Side-chain recognition between a minibinder and MobB

A phenylalanine, the only one within the binding site, lay among the leucines, alanines and glutamines of a largely helical surface on the target, the mobilization protein MobB from Pseudomonas. An 84-residue minibinder met this surface mainly through its second and third helices. All structures and binding effects described here were computed, and none was measured.

Target sequence: MRIEIRCTEEDAALIREKALAAEISVSDLMRRAALNRKIKTPTDKKLMAALLQLGGLQKHLFNQMQDSMTTDLSKQFSDVLVAIRNAVNAIDLSQTRIK

Starting binder sequence: SEEEELAADLEKIAALFRELMSTPFSKSPKSIKEILEIDKKIIKIVINRIKKSKTEKNRERLADELLAMLQSPEMREYKRENLQ

Predicted structure:
Amino acid sequence: MRIEIRCTEEDAALIREKALAAEISVSDLMRRAALNRKIKTPTDKKLMAALLQLGGLQKHLFNQMQDSMTTDLSKQFSDVLVAIRNAVNAIDLSQTRIK
Amino acid sequence: SEEEELAADLEKIAALFRELMSTPFSKSPKSIKEILEIDKKIIKIVINRIKKSKTEKNRERLADELLAMLQSPEMREYKRENLQ
Repeated sequence: MRIEIRCTEEDAALIREKALAAEISVSDLMRRAALNRKIKTPTDKKLMAALLQLGGLQKHLFNQMQDSMTTDLSKQFSDVLVAIRNAVNAIDLSQTRIK
Repeated sequence: SEEEELAADLEKIAALFRELMSTPFSKSPKSIKEILEIDKKIIKIVINRIKKSKTEKNRERLADELLAMLQSPEMREYKRENLQ
């Protein structure tokens, strides 16, 4: 079964260069790239936007507290940022199980 | 069912947003810690639902309802008062 792709001359040249450098066929390169790459969906963009709004609120509070920051309060802000990063990672992982 | 679990978690998130907006903002460490604790609870529920969601429909509902809460008139007023 064959899949055809239209692209610019510039993009085609870059694809051929990558395939040549990797010592694989263009077909093999494109198959690996497509099957292993996560494509962001509109839903993923919405979830990321929500997470950014949650993070933005807490980041703003952090900036307001800079002159009053304690080690304990700084840790609490860091925990929120870590939680947001974990949420972003969860979005990515929920779409990595392709078989 | 996943739909029932999602609905219950969205209700918990909505309650947490109401609690957040009712929390007095001040530059005291106590006030900020209280706000941060609520935000962490919301994020943990969101992470759990993202990990458990197996259908695009349920993921989209989570995203849509969460954004609606964040962009509500009440939340916009809260942000305006605290994002100066």

Each edit changed a binder residue in the running best, which at first was the starting design. An edit was carried forward only if it improved predicted binding.

The first trial, p.Gln84Leu, changed the binder's last residue, which grazed target His60 and Gln64. Binding to the target was modelled, and the result was parity with the running best. The leucine only brushed target Gln64, probably burying too little surface to matter.

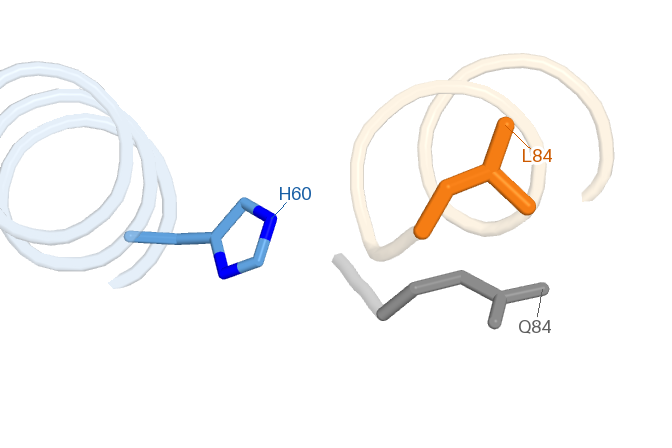
The p.Gln84Leu edit beside target His60, with the old side chain in gray, the new one in orange and the target residue in blue. The close-ups each come from a single predicted structure, whose polar contacts are dashed; a bond that most other predictions lack is treated as absent in the text.

The edit p.Ile42His replaced a second-helix residue that had no consistent contact with the target. Predicted affinity turned out far lower. The variant could not be placed reliably on MobB, so no contacts explained the loss. A polar ring may have disturbed hydrophobic packing that supported the helix.

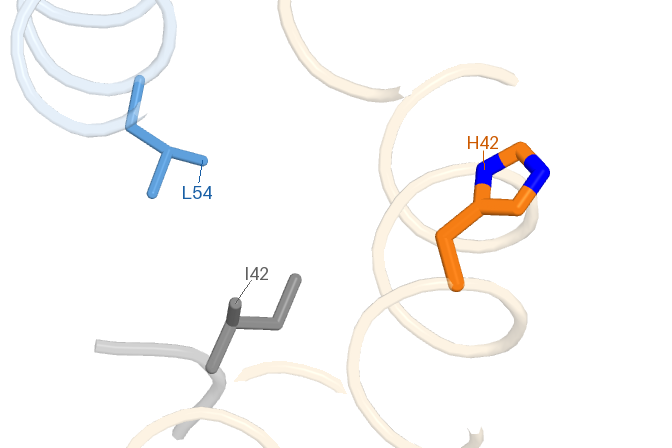
The p.Ile42His variant laid onto the earlier design's pose, near target Leu54.

In the third helix, p.Glu56Asp shortened a side chain that lay against target Thr43 and hydrogen-bonded to it. Computed against the running best, the outcome was flat for binding. Aspartate kept the hydrogen bond without the packing, suggesting that the extra methylene added little.

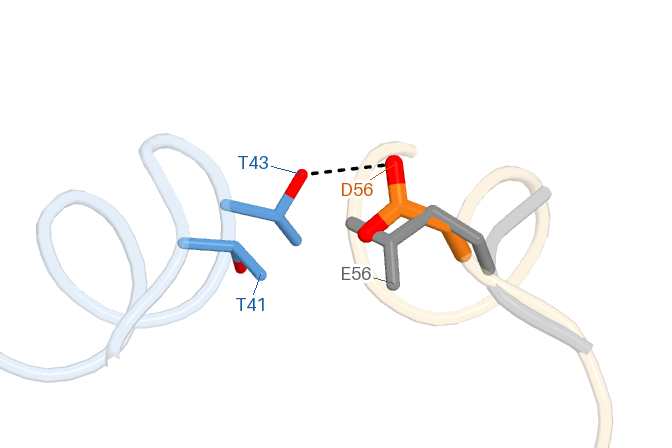
The p.Glu56Asp edit with target Thr41 and Thr43.

The edit p.Phe25Trp enlarged a loop residue resting on target Leu61 and Gln64. In modelled binding, the variant was about level with the running best. Tryptophan touched the same residues, while binder Lys40 lost its hold on target Gln76 and Val80. The larger ring apparently found nothing more to cover.

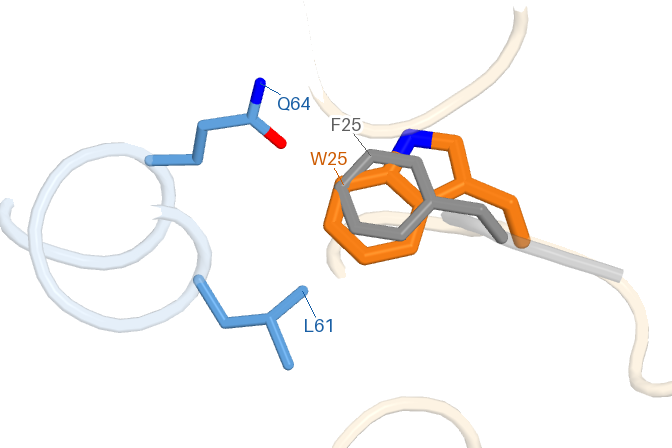
The p.Phe25Trp edit with target Leu61 and Gln64.

With p.Ile42Phe, an aromatic ring replaced the isoleucine that lacked a regular target partner. Predicted affinity was essentially unchanged. The ring reached target Leu54, but binder Leu66 and Leu70 slipped off target Ala50 and Gln53, respectively. Set beside histidine, this suggested that hydrophobic character mattered more here than shape.

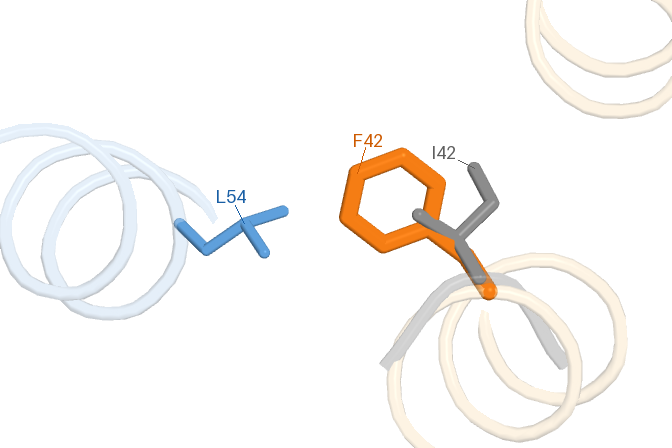
The p.Ile42Phe edit with target Leu54.

The edit p.Phe25Glu put a charge in place of the ring lying on target Leu61 and Gln64. The computed effect on binding was neutral. Glutamate made no lasting target contact, while binder Ile32 picked up target Leu61. The ring seemed dispensable, perhaps because another side chain could cover for it.

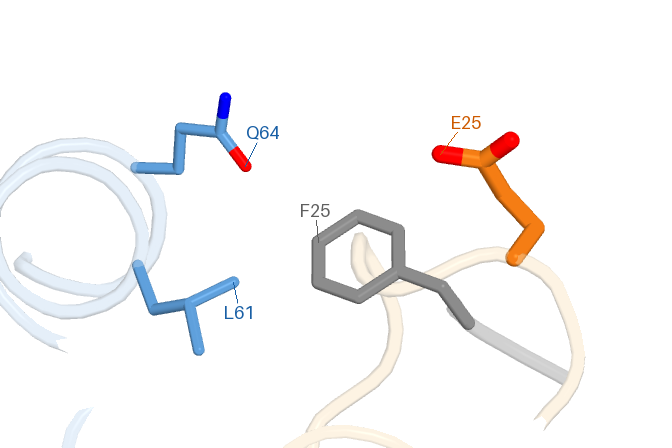
The p.Phe25Glu edit with target Leu61 and Gln64.

In the same loop, p.Lys27Thr shortened a residue that leaned on target Met65. Modelling of binding returned a near tie with the running best. Threonine only skimmed target Met65 and Ser68, and binder Lys40 lost its hydrogen bond to target Gln76. Neither loss appeared to carry much weight.

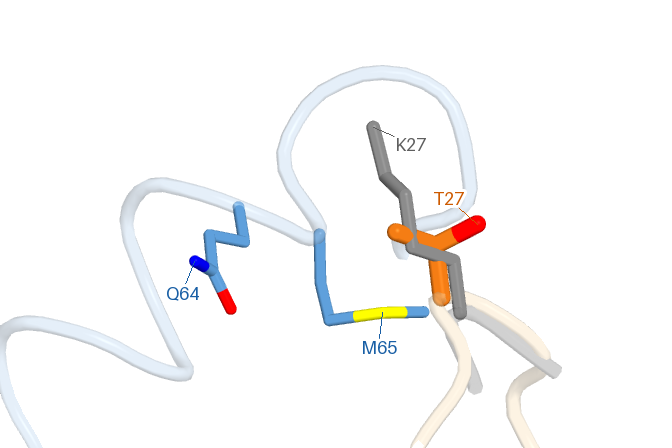
The p.Lys27Thr edit with target Gln64 and Met65.

The edit p.Ala63Phe enlarged a third-helix residue tucked against target Lys46 and Leu47. Predicted affinity fell steeply. No dependable bound arrangement emerged. The helices probably approached so closely here that a methyl group fitted and a phenyl ring could not.

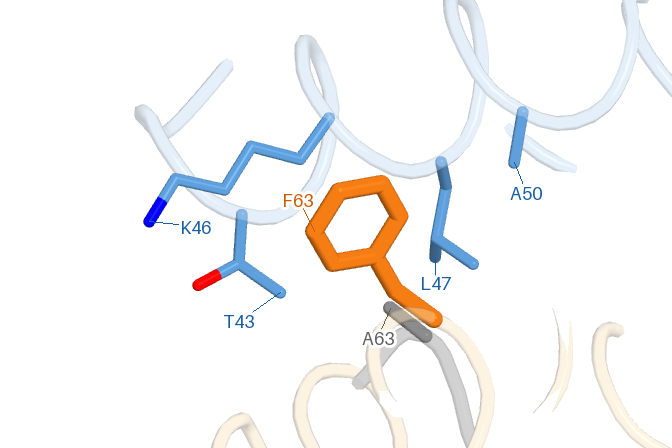
The p.Ala63Phe edit with target Thr43, Lys46, Leu47 and Ala50.

In the second helix, p.Asp39Pro replaced a hydrogen-bond partner of target Gln58. Against the running best, computed binding was flat. Proline settled on target Leu61 and nearby contacts shifted, with binder Ile35 gaining target Met65 and binder Ile32 losing target Phe77, among other changes. New nonpolar packing may have offset the lost bond and proline's usual cost in a helix.

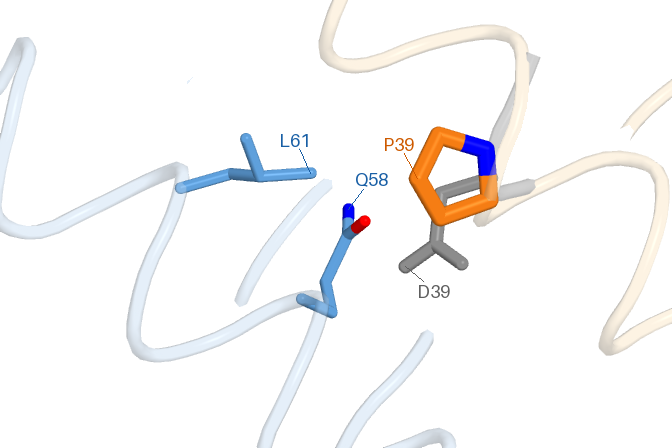
The p.Asp39Pro edit with target Gln58 and Leu61, the old binder laid onto the new pose.

The edit p.Lys33Asn removed the charge that formed a salt bridge with target Asp72. When binding was modelled, the variant roughly matched the running best. Asparagine made only glancing contact with target Leu73 and Gln76. The bridge was probably worth little, as is common for ion pairs exposed to water.

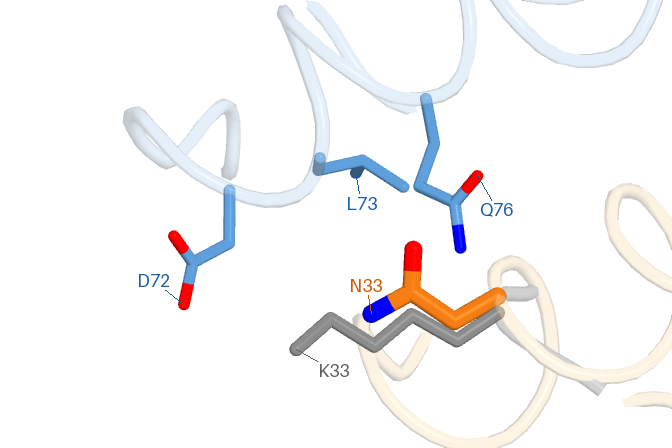
The p.Lys33Asn edit with target Asp72, Leu73 and Gln76.

Next, p.Leu62Val trimmed a third-helix residue seated on target Leu47. Affinity was predicted to stay about the same. Valine scarcely reached that leucine, but binder Ile50 now met it, and binder Glu56 gained a hydrogen bond to target Thr41. The neighbors seemed able to compensate for a smaller hydrophobic group.

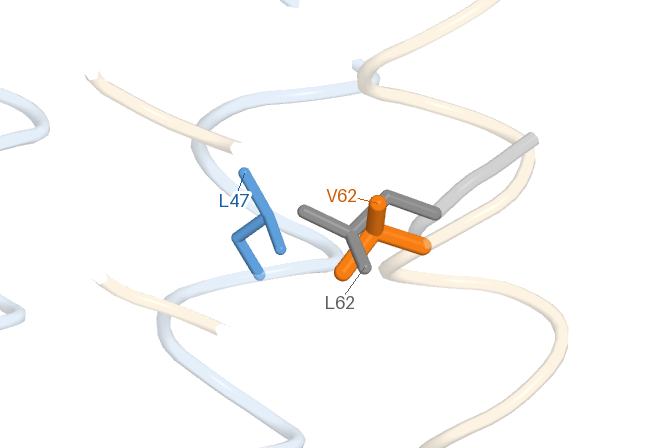
The p.Leu62Val edit with target Leu47.

The edit p.Ile32Gln placed an amide where the second helix touched target Met65, Leu73 and Phe77. The computed outcome was positive for binding, and the variant became the running best. Glutamine lay against target Met65, Met69 and Leu73 and hydrogen-bonded to target Ser68, which also gained a backbone hydrogen bond with binder Lys27. The salt bridge to target Asp72 and some packing on target Val80 disappeared. Glutamine probably suited this mixed patch because its methylenes could cover nonpolar surface while its tip paired with the serine hydroxyl.

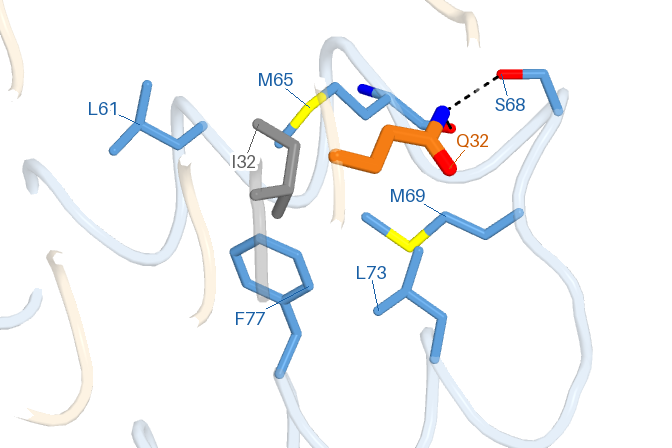
The p.Ile32Gln edit with target Leu61, Met65, Ser68, Met69, Leu73 and Phe77.

On that new background, p.Leu36Ile altered a residue touching target Leu73, Gln76 and Phe77. Modelled binding showed parity with the running best. Isoleucine gave up target Leu73 but kept the others, so either hydrophobic isomer appeared adequate.

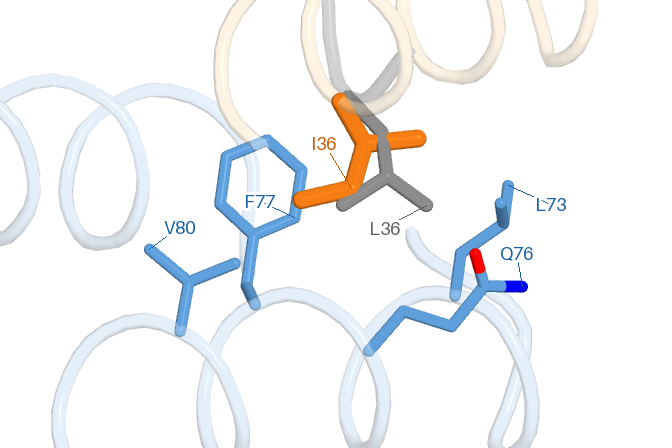
The p.Leu36Ile edit with target Leu73, Gln76, Phe77 and Val80.

The edit p.Leu62Lys introduced a charge at the position that rested on target Leu47. Predicted affinity turned out much lower, and no trustworthy complex was obtained. Since valine had been tolerated, the likely cause was the cost of burying an ammonium group in a nonpolar contact.

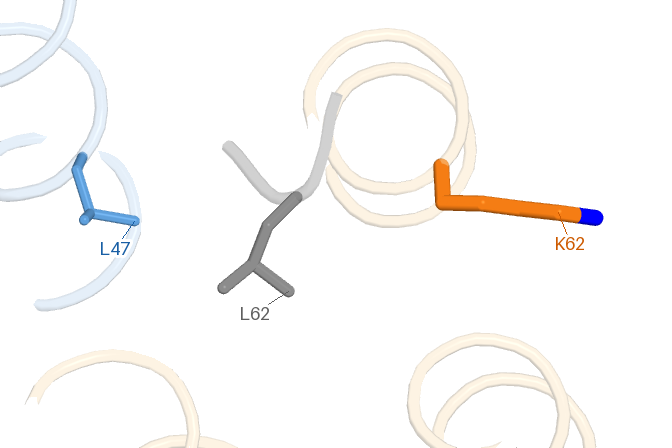
The p.Leu62Lys variant laid onto the earlier design's pose, near target Leu47.

With p.Asp39Tyr, a large ring replaced the aspartate that touched and hydrogen-bonded to target Gln58. The computed comparison was flat for binding. Tyrosine spread over target Leu57, Gln58, Leu61, Val80 and Ile84 and hydrogen-bonded to the backbone of target Leu54. However, binder Leu20, Lys27 and Ile35 lost their packing against target Leu61, Ser68 and Phe77, respectively. The ring may simply have traded existing contacts for its own.

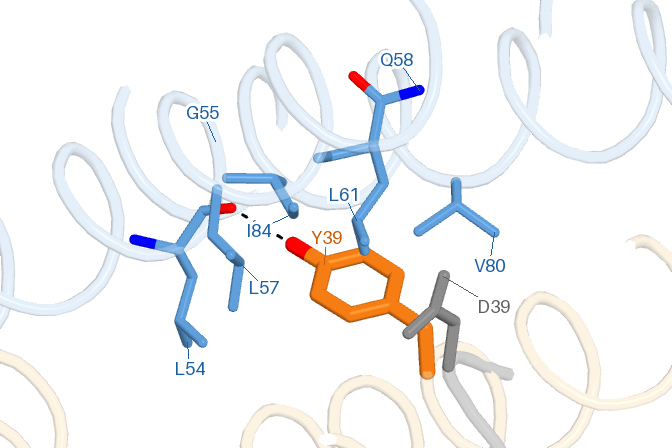
The p.Asp39Tyr edit with target Leu54, Gly55, Leu57, Gln58, Leu61, Val80 and Ile84.

One helical turn along, p.Ile43Asn changed a residue then in contact with target Leu54, Val80 and Ile84. Binding was modelled, and the result was a gain over the running best, so the edit was kept. Asparagine stayed against target Ile84 and formed hydrogen bonds to target Gln58 and the backbone of target Val80, while binder Asp39 gave up its own bond to that glutamine. An amide can both donate and accept hydrogen bonds, which plausibly let it satisfy polar groups within this otherwise hydrophobic surface.

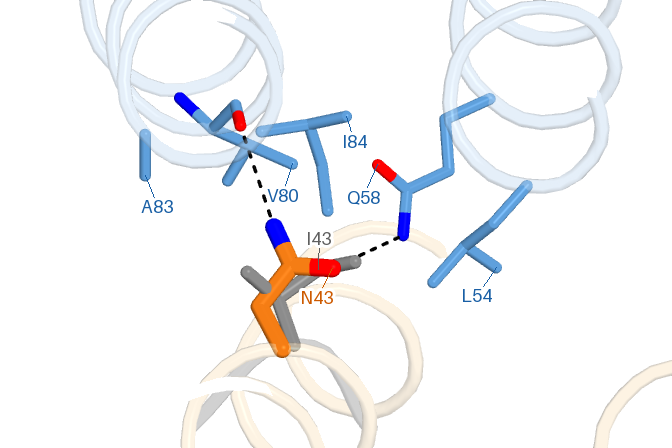
The p.Ile43Asn edit with target Leu54, Gln58, Val80, Ala83 and Ile84.

The edit p.Phe25Val shrank the loop residue that by now covered target Leu61, Gln64 and Met65. Predicted affinity turned out higher, and the edit was carried forward. Valine retained target Gln64 and Met65, binder Asp39 reached target Val80, and binder Gln84 gained a backbone hydrogen bond with target Gln64. A compact nonpolar group may have allowed closer seating while preserving the loop's contact. Tryptophan and glutamate had been neutral, though on an earlier background.

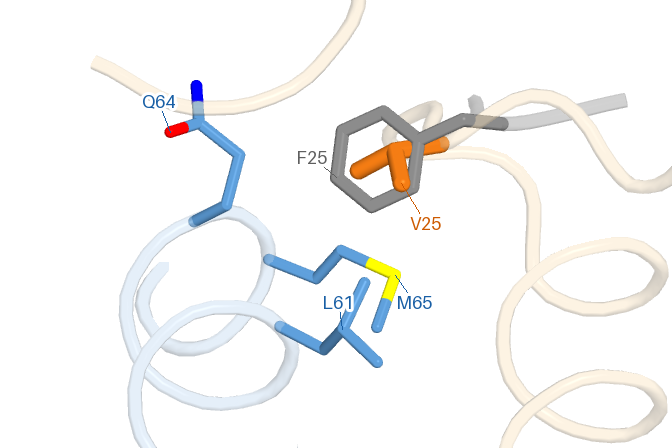
The p.Phe25Val edit with target Leu61, Gln64 and Met65.

The edit p.Asp39Pro was then tried on this running best, where the aspartate lay against target Gln58 and Val80. The computed outcome was negative for binding. Proline kept only the glutamine. Although binder Lys40 took up target Val80, binder Val25, Ile35 and Tyr78 parted from target Gln64, Phe77 and Leu61, respectively. Proline had been neutral when it gained target Leu61, and here it perhaps distorted the helix without that compensation.

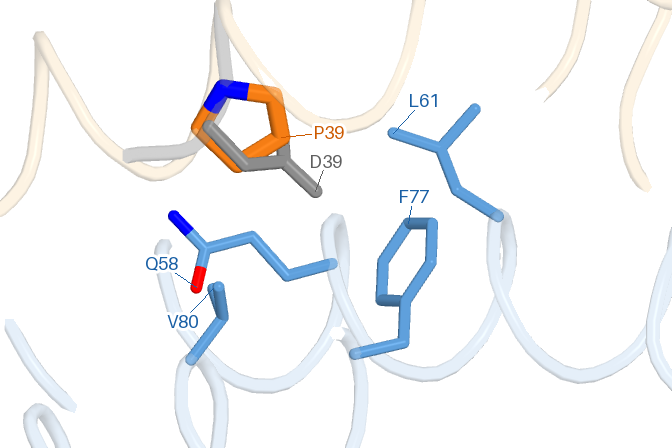
The p.Asp39Pro edit with target Gln58, Leu61, Phe77 and Val80.

In the fourth helix, p.Asn82Thr replaced a residue in faint contact with target Gln64. Modelled binding was on a par with the running best. Threonine hydrogen-bonded to target His60, and packing elsewhere grew around target Leu47 and Leu57 but thinned at target Leu61, Gln64 and Val80. These changes presumably cancelled.

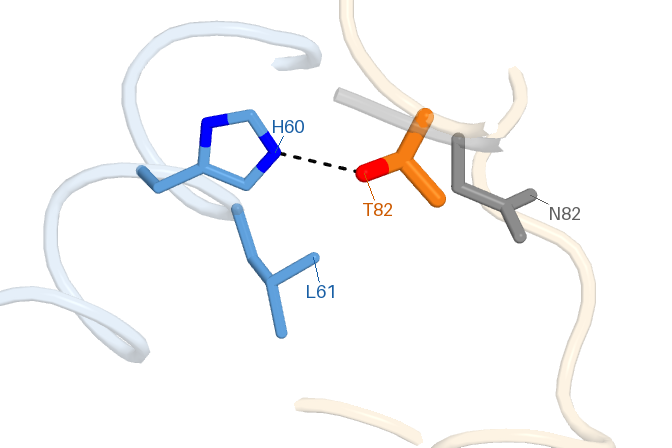
The p.Asn82Thr edit with target His60 and Leu61.

The best design overall carried p.Phe25Val/p.Ile32Gln/p.Ile43Asn and was predicted to bind far better than the starting design.

Final binder sequence: SEEEELAADLEKIAALFRELMSTPVSKSPKSQKEILEIDKKINKIVINRIKKSKTEKNRERLADELLAMLQSPEMREYKRENLQ

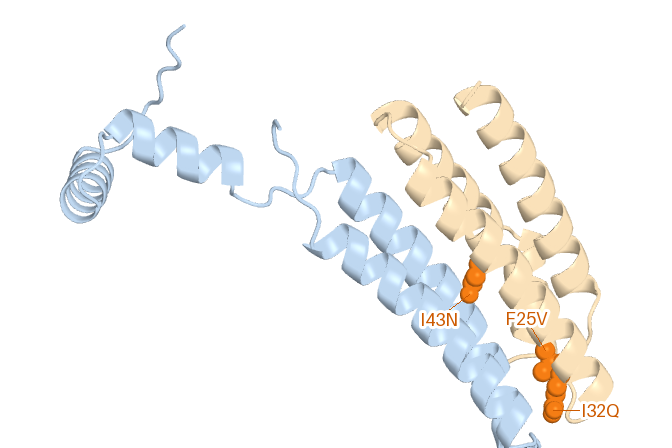
The whole final complex, with the target in pale blue, the binder in pale orange and the side chains that differ from the start as orange spheres.

Taken together, the predictions favored a broad hydrophobic interface with amides placed where MobB offered polar partners. Binder Ile35 and Leu36 covered target Phe77, binder Phe17, Ile42 and Leu70 met target Leu54, and binder Ile50, Leu62 and Ala63 gathered around target Leu47. Salt bridges from binder Arg59 to target Asp44, and from binder Glu60 and Asp64 to target Lys46, accompanied this packing, though their value was not tested. Within that frame, the predictions favored glutamine at binder position 32 to reach target Ser68, asparagine at 43 to link target Gln58 with the backbone of target Val80, and a compact valine at 25 beside target Gln64 and Met65.

They also favored keeping binder position 63 small and positions 42 and 62 hydrophobic. The largest predicted losses came from phenylalanine at 63, histidine at 42 and lysine at 62, and proline at 39 was unfavorable in the best design. Binder positions 27, 33, 36, 56, 82 and 84 tolerated the substitutions tried. Added contacts, as with tyrosine at 39, brought no predicted advantage by their number alone.